Q: The target is the bacterial protein XisI, or possibly one domain of it: MEKIDKYSQIIQAILTKYGNYKPKREENKNSLIFDTFNHHYQLIRVGWNNLNRVYHSVMRFDIKNCKIWIQQNMTDVDLAQEILEMGVSKEDIMLGLQPPYKRPYTGYGVA

The starting binder is a nanobody: QVQLQESGGGLVQAGGSLRLSCAASGRIDSALLMGWFRQAPGTEREFVAAIIVMFDSPYYADSVKGRFTISIDKAKNTVYLQMNSLKPEDTAVYYCAAYVFGRTGRLYRYWGQGTQVTVSS

The predicted pose of the binder on its target:
Amino acid sequence: MEKIDKYSQIIQAILTKYGNYKPKREENKNSLIFDTFNHHYQLIRVGWNNLNRVYHSVMRFDIKNCKIWIQQNMTDVDLAQEILEMGVSKEDIMLGLQPPYKRPYTGYGVA
Amino acid sequence: QVQLQESGGGLVQAGGSLRLSCAASGRIDSALLMGWFRQAPGTEREFVAAIIVMFDSPYYADSVKGRFTISIDKAKNTVYLQMNSLKPEDTAVYYCAAYVFGRTGRLYRYWGQGTQVTVSS
Repeated sequence: MEKIDKYSQIIQAILTKYGNYKPKREENKNSLIFDTFNHHYQLIRVGWNNLNRVYHSVMRFDIKNCKIWIQQNMTDVDLAQEILEMGVSKEDIMLGLQPPYKRPYTGYGVA
Repeated sequence: QVQLQESGGGLVQAGGSLRLSCAASGRIDSALLMGWFRQAPGTEREFVAAIIVMFDSPYYADSVKGRFTISIDKAKNTVYLQMNSLKPEDTAVYYCAAYVFGRTGRLYRYWGQGTQVTVSS
């Protein structure tokens, strides 16, 4: 199994499991968006809180240059740690939410 | 909470085979991932093999590819590690791991107590 296919399946499994938890408000729904051709993967939330529109990415991953990029995380879950514990090496986990100059100090990937 | 119990370890000569089993107390068909890690004395616990339950897709550390096979029997709630062509460097305590969502929606990793595999030259 190619490295990219493994990373894609890990990402899809993570997002599917987090997407199965229902939002508290009935008007809100989680949606999974998987672009397996370009390797863009996200969980979005869509709906309404009273009169306020809810539309945002809850979690987003990309695969770029054979590395997993964590591009959005609106939760308190440590997604990098979860991926690390599944056997992905630290150098292949990119913290997209950190600006490039901070990444060398995180212990994760720098490219 | 999930409890994991490994079995099938032992002493074997180089070139031999062993089959490890990991029985789970909870349903494993709803787990994200089931896998095996190992730890030799004086080393860190290292990844060996895992199966992505949603896709029934196994994956392996480079050091064991082609020699080890992970499989899952959802009816018996058990994951297996078939270890062939064993080498002395495979000597370690082997731990089963399960990645399961708890009630809070968070992913928890559970470990078994481990089973010793010793490969003699």

Where does it sit?

A: On a mostly helical site, spanning target residues K6 to Y21 and D76 to G87, plus M1. Numbering runs sequentially along each chain, without an antibody scheme. All structures and outcomes here are computed, and no experiment supports them.

Q: With the starting nanobody as the baseline, the first candidate is M54->I in CDR2. What happens to a position that rests against the target's A13 and T16?

A: The predicted effect is strongly negative, and no reliable pose emerges. Isoleucine branches near the backbone, so it may fit this helix face less well than flexible methionine.

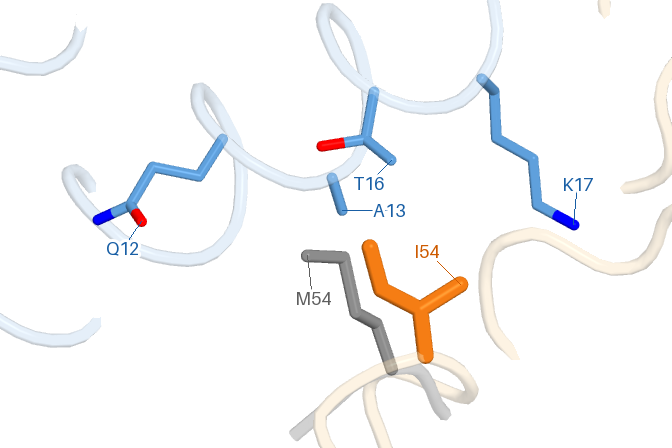
M54->I near target Q12, A13, T16 and K17, with the old side chain gray, the new one orange and target residues blue. In every panel, a dashed line is a polar contact in that particular model; some don't hold up in repeat predictions, and the text doesn't count them.

Q: Next door, F55 lies against the target's Q9 and Q12. What about F55->Y?

A: The predicted effect is neutral, so F55 stays. Tyrosine keeps the same partners, suggesting that the ring matters and the hydroxyl adds little. Binder Y59 trades target M1 for I10.

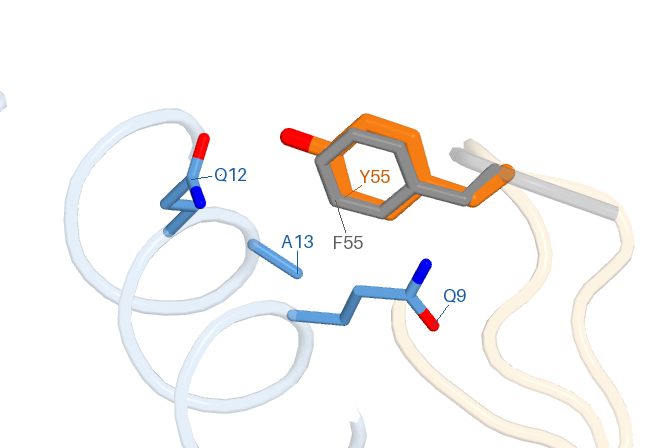
F55->Y with target Q9, Q12 and A13.

Q: Also in CDR2, I52 touches the target's Q9 and I10, while Y59 touches M1 and K6 and hydrogen-bonds to the backbone of M86. How does I52->T/Y59->F fare?

A: Its predicted effect is negative by a wide margin, with no dependable placement. The pair removes nonpolar surface and a hydrogen-bonding group, but this candidate cannot separate their contributions.

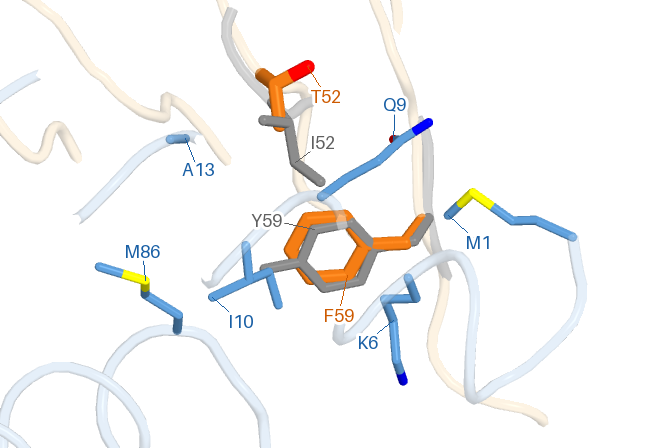
I52->T/Y59->F laid onto the baseline's pose, with target M1, K6, Q9, I10, A13 and M86.

Q: And Y59->F alone, at the residue that bonds to the target's M86 backbone?

A: That is negative in the prediction too, though less severely, and the pose remains uncertain. Phenylalanine lacks only the hydroxyl, so that hydrogen bond probably helps position the loop.

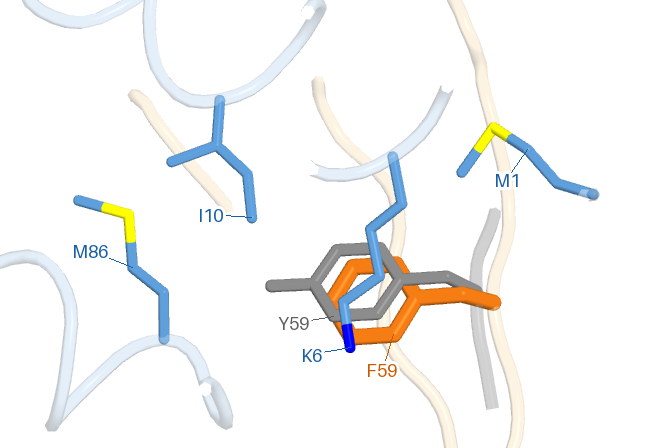
Y59->F with target M1, K6, I10 and M86.

Q: What does I52->L do beside the target's Q9 and I10?

A: It makes essentially no predicted difference, and I52 stays. Leucine keeps both partners, so a similarly sized hydrophobe seems acceptable. Elsewhere, the binder's framework F47 gains target M86, F55 gains A13, and Y59 exchanges M1 for I10.

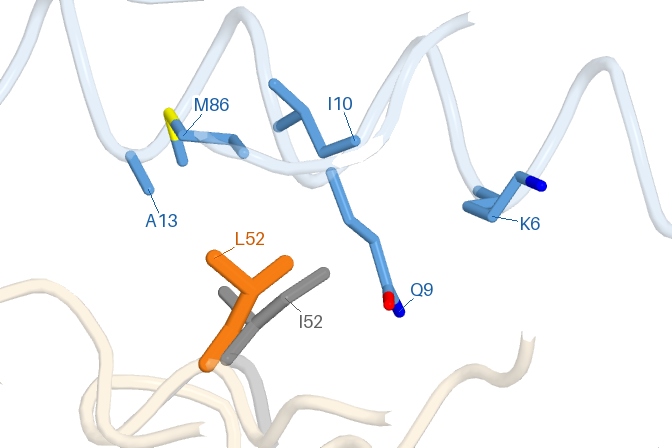
I52->L with target K6, Q9, I10, A13 and M86.

Q: S57 in CDR2 hydrogen-bonds to the target's Q9. What comes of S57->H?

A: A large negative effect is predicted, without a trustworthy pose. Histidine can form hydrogen bonds, but its ring may be too bulky for the spacing serine bridges.

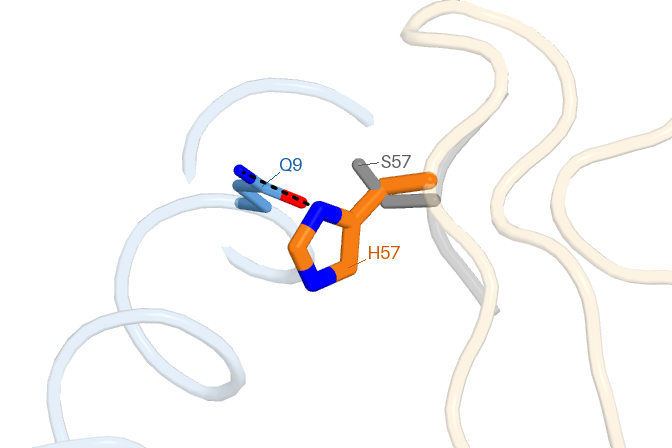
S57->H with target Q9.

Q: In CDR1, L33 leans on the target's M86. How about L33->F?

A: The predicted effect is positive, and this becomes the baseline. F33 still meets M86, while binder Y59 loses target M1. An aromatic ring may nestle well against methionine, though no new contact explains the gain.

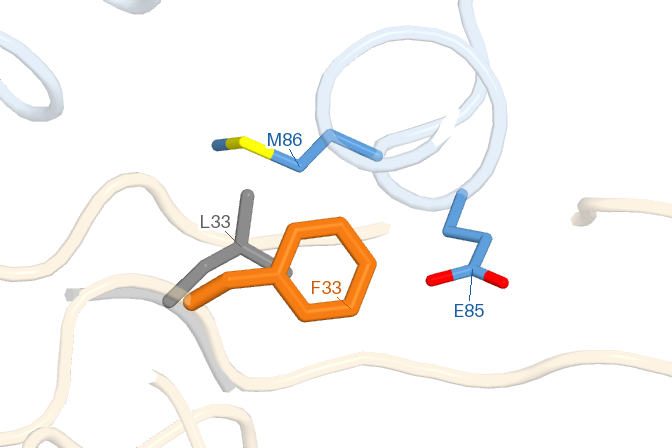
L33->F with target E85 and M86.

Q: What does F55->S do to the position covering the target's Q9 and Q12?

A: The prediction turns sharply negative, and the nanobody has no convincing placement. Since tyrosine is tolerated and serine is not, a broad ring over those glutamines appears important.

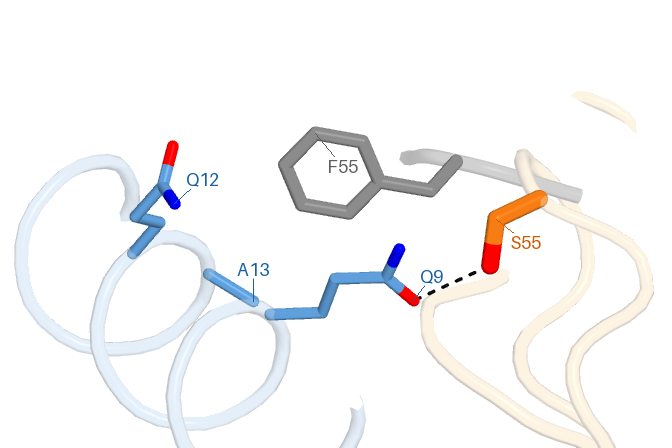
F55->S with target Q9, Q12 and A13.

Q: R109 in CDR3 lies along the target's E85 and forms a salt bridge with it. What follows from R109->S?

A: The predicted effect is negative, so arginine stays. Serine makes no lasting contact with the target, presumably lacking both the reach and the charge to engage glutamate.

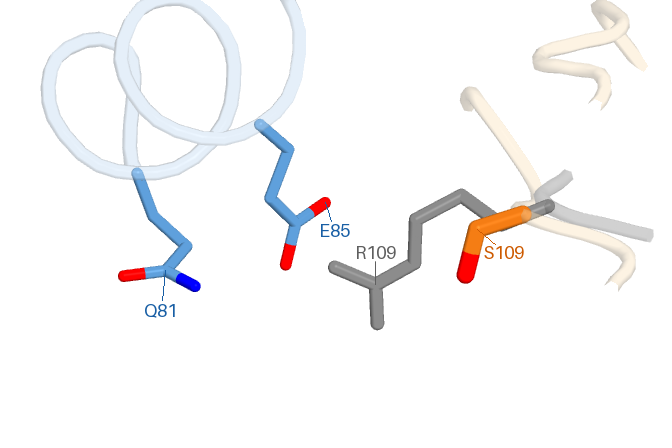
R109->S with target Q81 and E85.

Q: Back at M54, against the target's A13 and T16, what about M54->R?

A: Here the predicted effect is heavily negative, with the pose unresolved. Arginine is flexible but brings charge to a largely nonpolar contact. Together with isoleucine, it suggests a need for a slender, uncharged side chain.

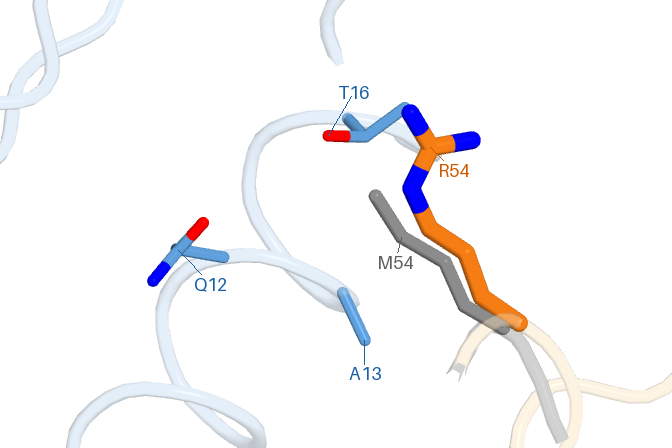
M54->R with target Q12, A13 and T16.

Q: L32 in CDR1 sits among the target's A13, I14, K17 and M86. And L32->F?

A: It comes out negative in the prediction. F32 keeps K17 and M86 but loses A13 and I14, as though too large to settle between the helices. Binder S30 also loses its backbone hydrogen bond to target K17, and binder R106 its salt bridge to target D76.

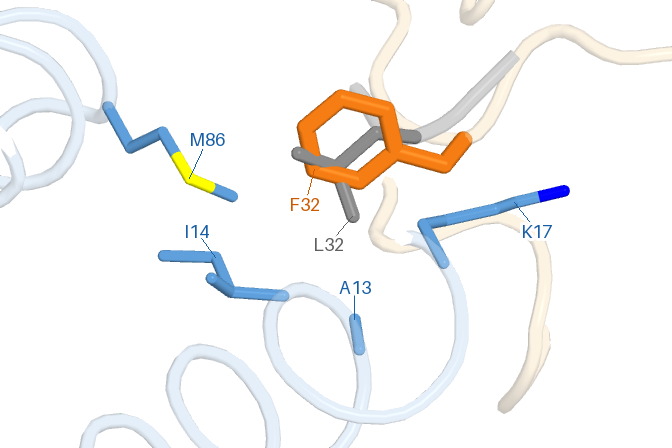
L32->F with target A13, I14, K17 and M86.

Q: What about I52->T by itself, next to the target's Q9 and I10?

A: The predicted effect is strongly negative, and no pose is reliable, even with Y59 intact. Leucine is tolerated here, so smaller, more polar threonine probably supplies too little hydrophobic surface.

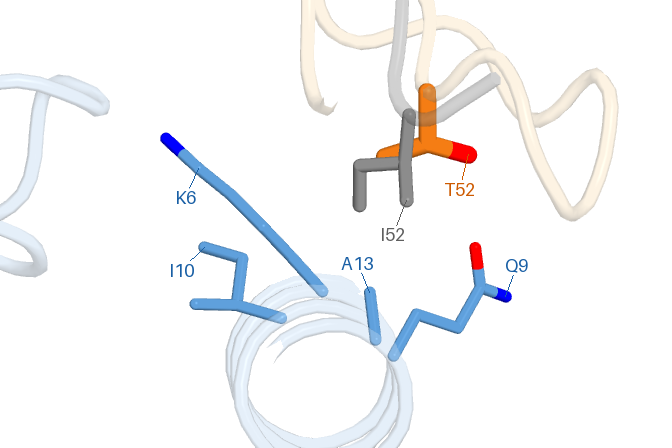
I52->T with target K6, Q9, I10 and A13.

Q: In this baseline, Y59 touches the target's K6, I10 and M86 and still bonds to the M86 backbone. How does Y59->R do?

A: A large negative effect is predicted, leaving the placement uncertain. Arginine has no ring and puts positive charge near K6. Considering phenylalanine too, the position seems to need both ring and hydroxyl.

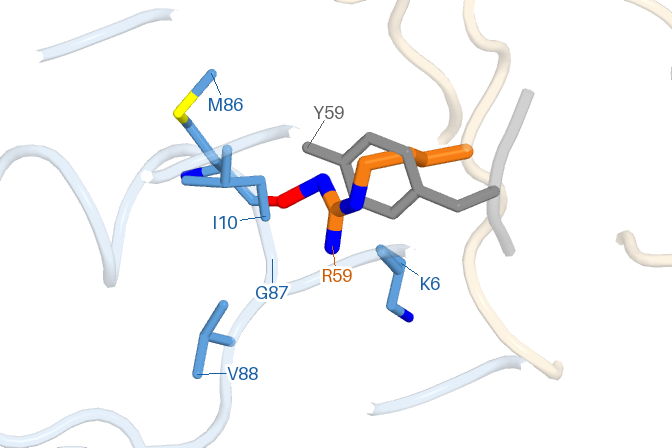
Y59->R with target K6, I10, M86, G87 and V88.

Q: T104 in CDR3 only grazes the target's Y21. What does T104->D bring?

A: A positive predicted effect, and it joins F33 in the baseline. D104 remains just as peripheral, and binder S30 loses its backbone bond to target K17, so the contacts do not explain the improvement.

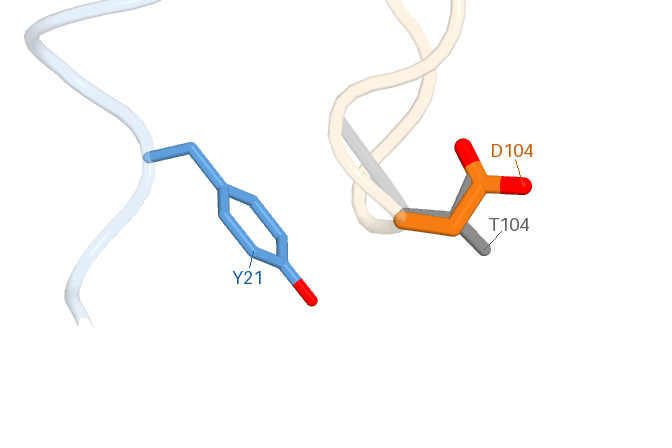
T104->D with target Y21.

Q: Y99 in CDR3 touches the target's E85 and M86 and hydrogen-bonds to the E85 backbone. What happens with Y99->F?

A: The prediction is positive, and the edit is carried forward. F99 keeps both neighbors without the hydrogen bond, which suggests this hydroxyl contributes little. Binder S30 regains its bond to target K17, while R109 keeps only its salt bridge to target E85.

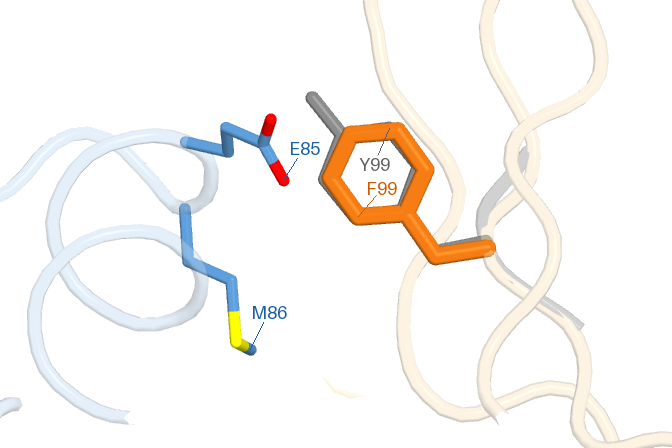
Y99->F with target E85 and M86.

Q: R103 in CDR3 hardly reaches the target's Y21. And R103->D?

A: The predicted effect is negligible, and R103 is retained. Aspartate is equally remote, probably too far out for the charge reversal to matter.

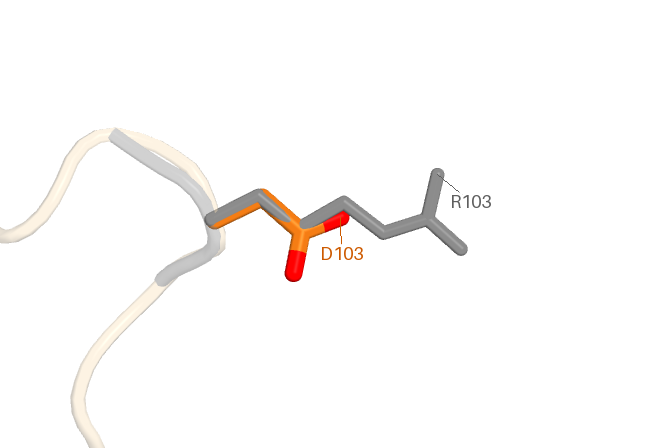
R103->D, with no target residue near enough to be drawn.

Q: In CDR1, the backbone of S30 hydrogen-bonds to the target's K17, and F33 rests on M86. How does S30->D/F33->I fare?

A: The predicted effect is positive, and both edits enter the baseline. D30 forms a salt bridge with K17, and I33 still touches M86, although binder F99 no longer does. The charge pair is a plausible reason, but neither edit is tried alone, so neither can take the credit.

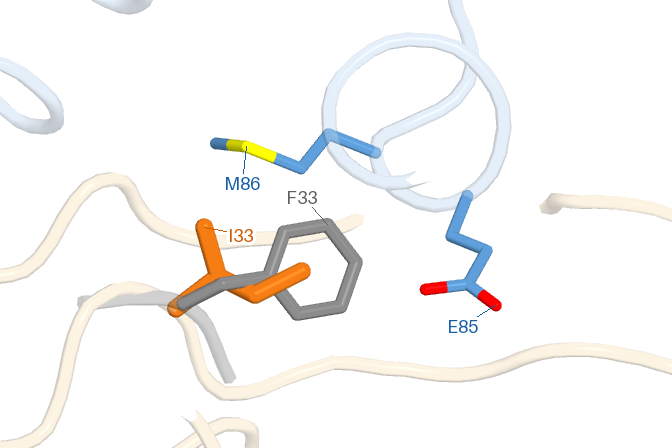
F33->I with target E85 and M86.

Q: Which design is best overall?

A: This latest one, carrying S30->D/L33->I/Y99->F/T104->D. It is predicted to be far better than the start, with a confidently modelled interface.

Its sequence is: QVQLQESGGGLVQAGGSLRLSCAASGRIDDALIMGWFRQAPGTEREFVAAIIVMFDSPYYADSVKGRFTISIDKAKNTVYLQMNSLKPEDTAVYYCAAFVFGRDGRLYRYWGQGTQVTVSS

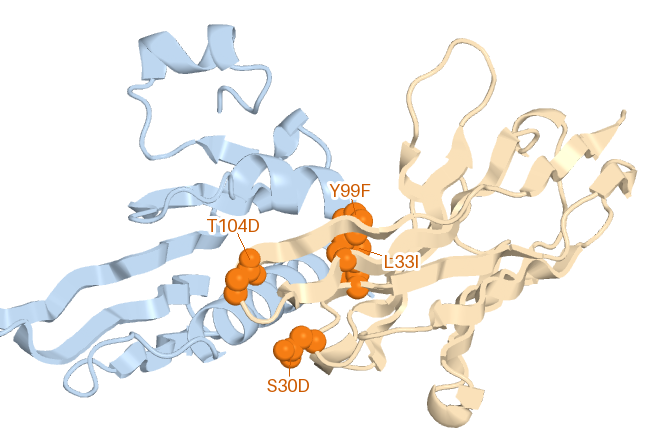
The final complex, with the target pale blue, the binder pale orange and side chains that differ from the start as orange spheres.

Q: What does this target want from a binder?

A: The predictions favor a closely fitted CDR2 along the target's first helix: isoleucine or leucine at binder position 52, methionine at 54, an aromatic ring at 55, a small hydrogen-bonding serine at 57, and tyrosine at 59 to reach the target's M86 backbone.

Around target M86, they favor leucine at binder position 32 and a hydrophobe at 33, with phenylalanine at 99 against target E85. Arginine at 109 pairs with E85 as well. The best design also has aspartate at 30 facing target K17, and at 104 for reasons that remain unclear. Its F47, F101, R106 and L107 touch the target too, but are never varied.

The predictions disfavor small polar residues at binder positions 52 and 55, isoleucine or arginine at 54, bulkier rings at 32 and 57, and giving up either the tyrosine at 59 or the salt bridge at 109.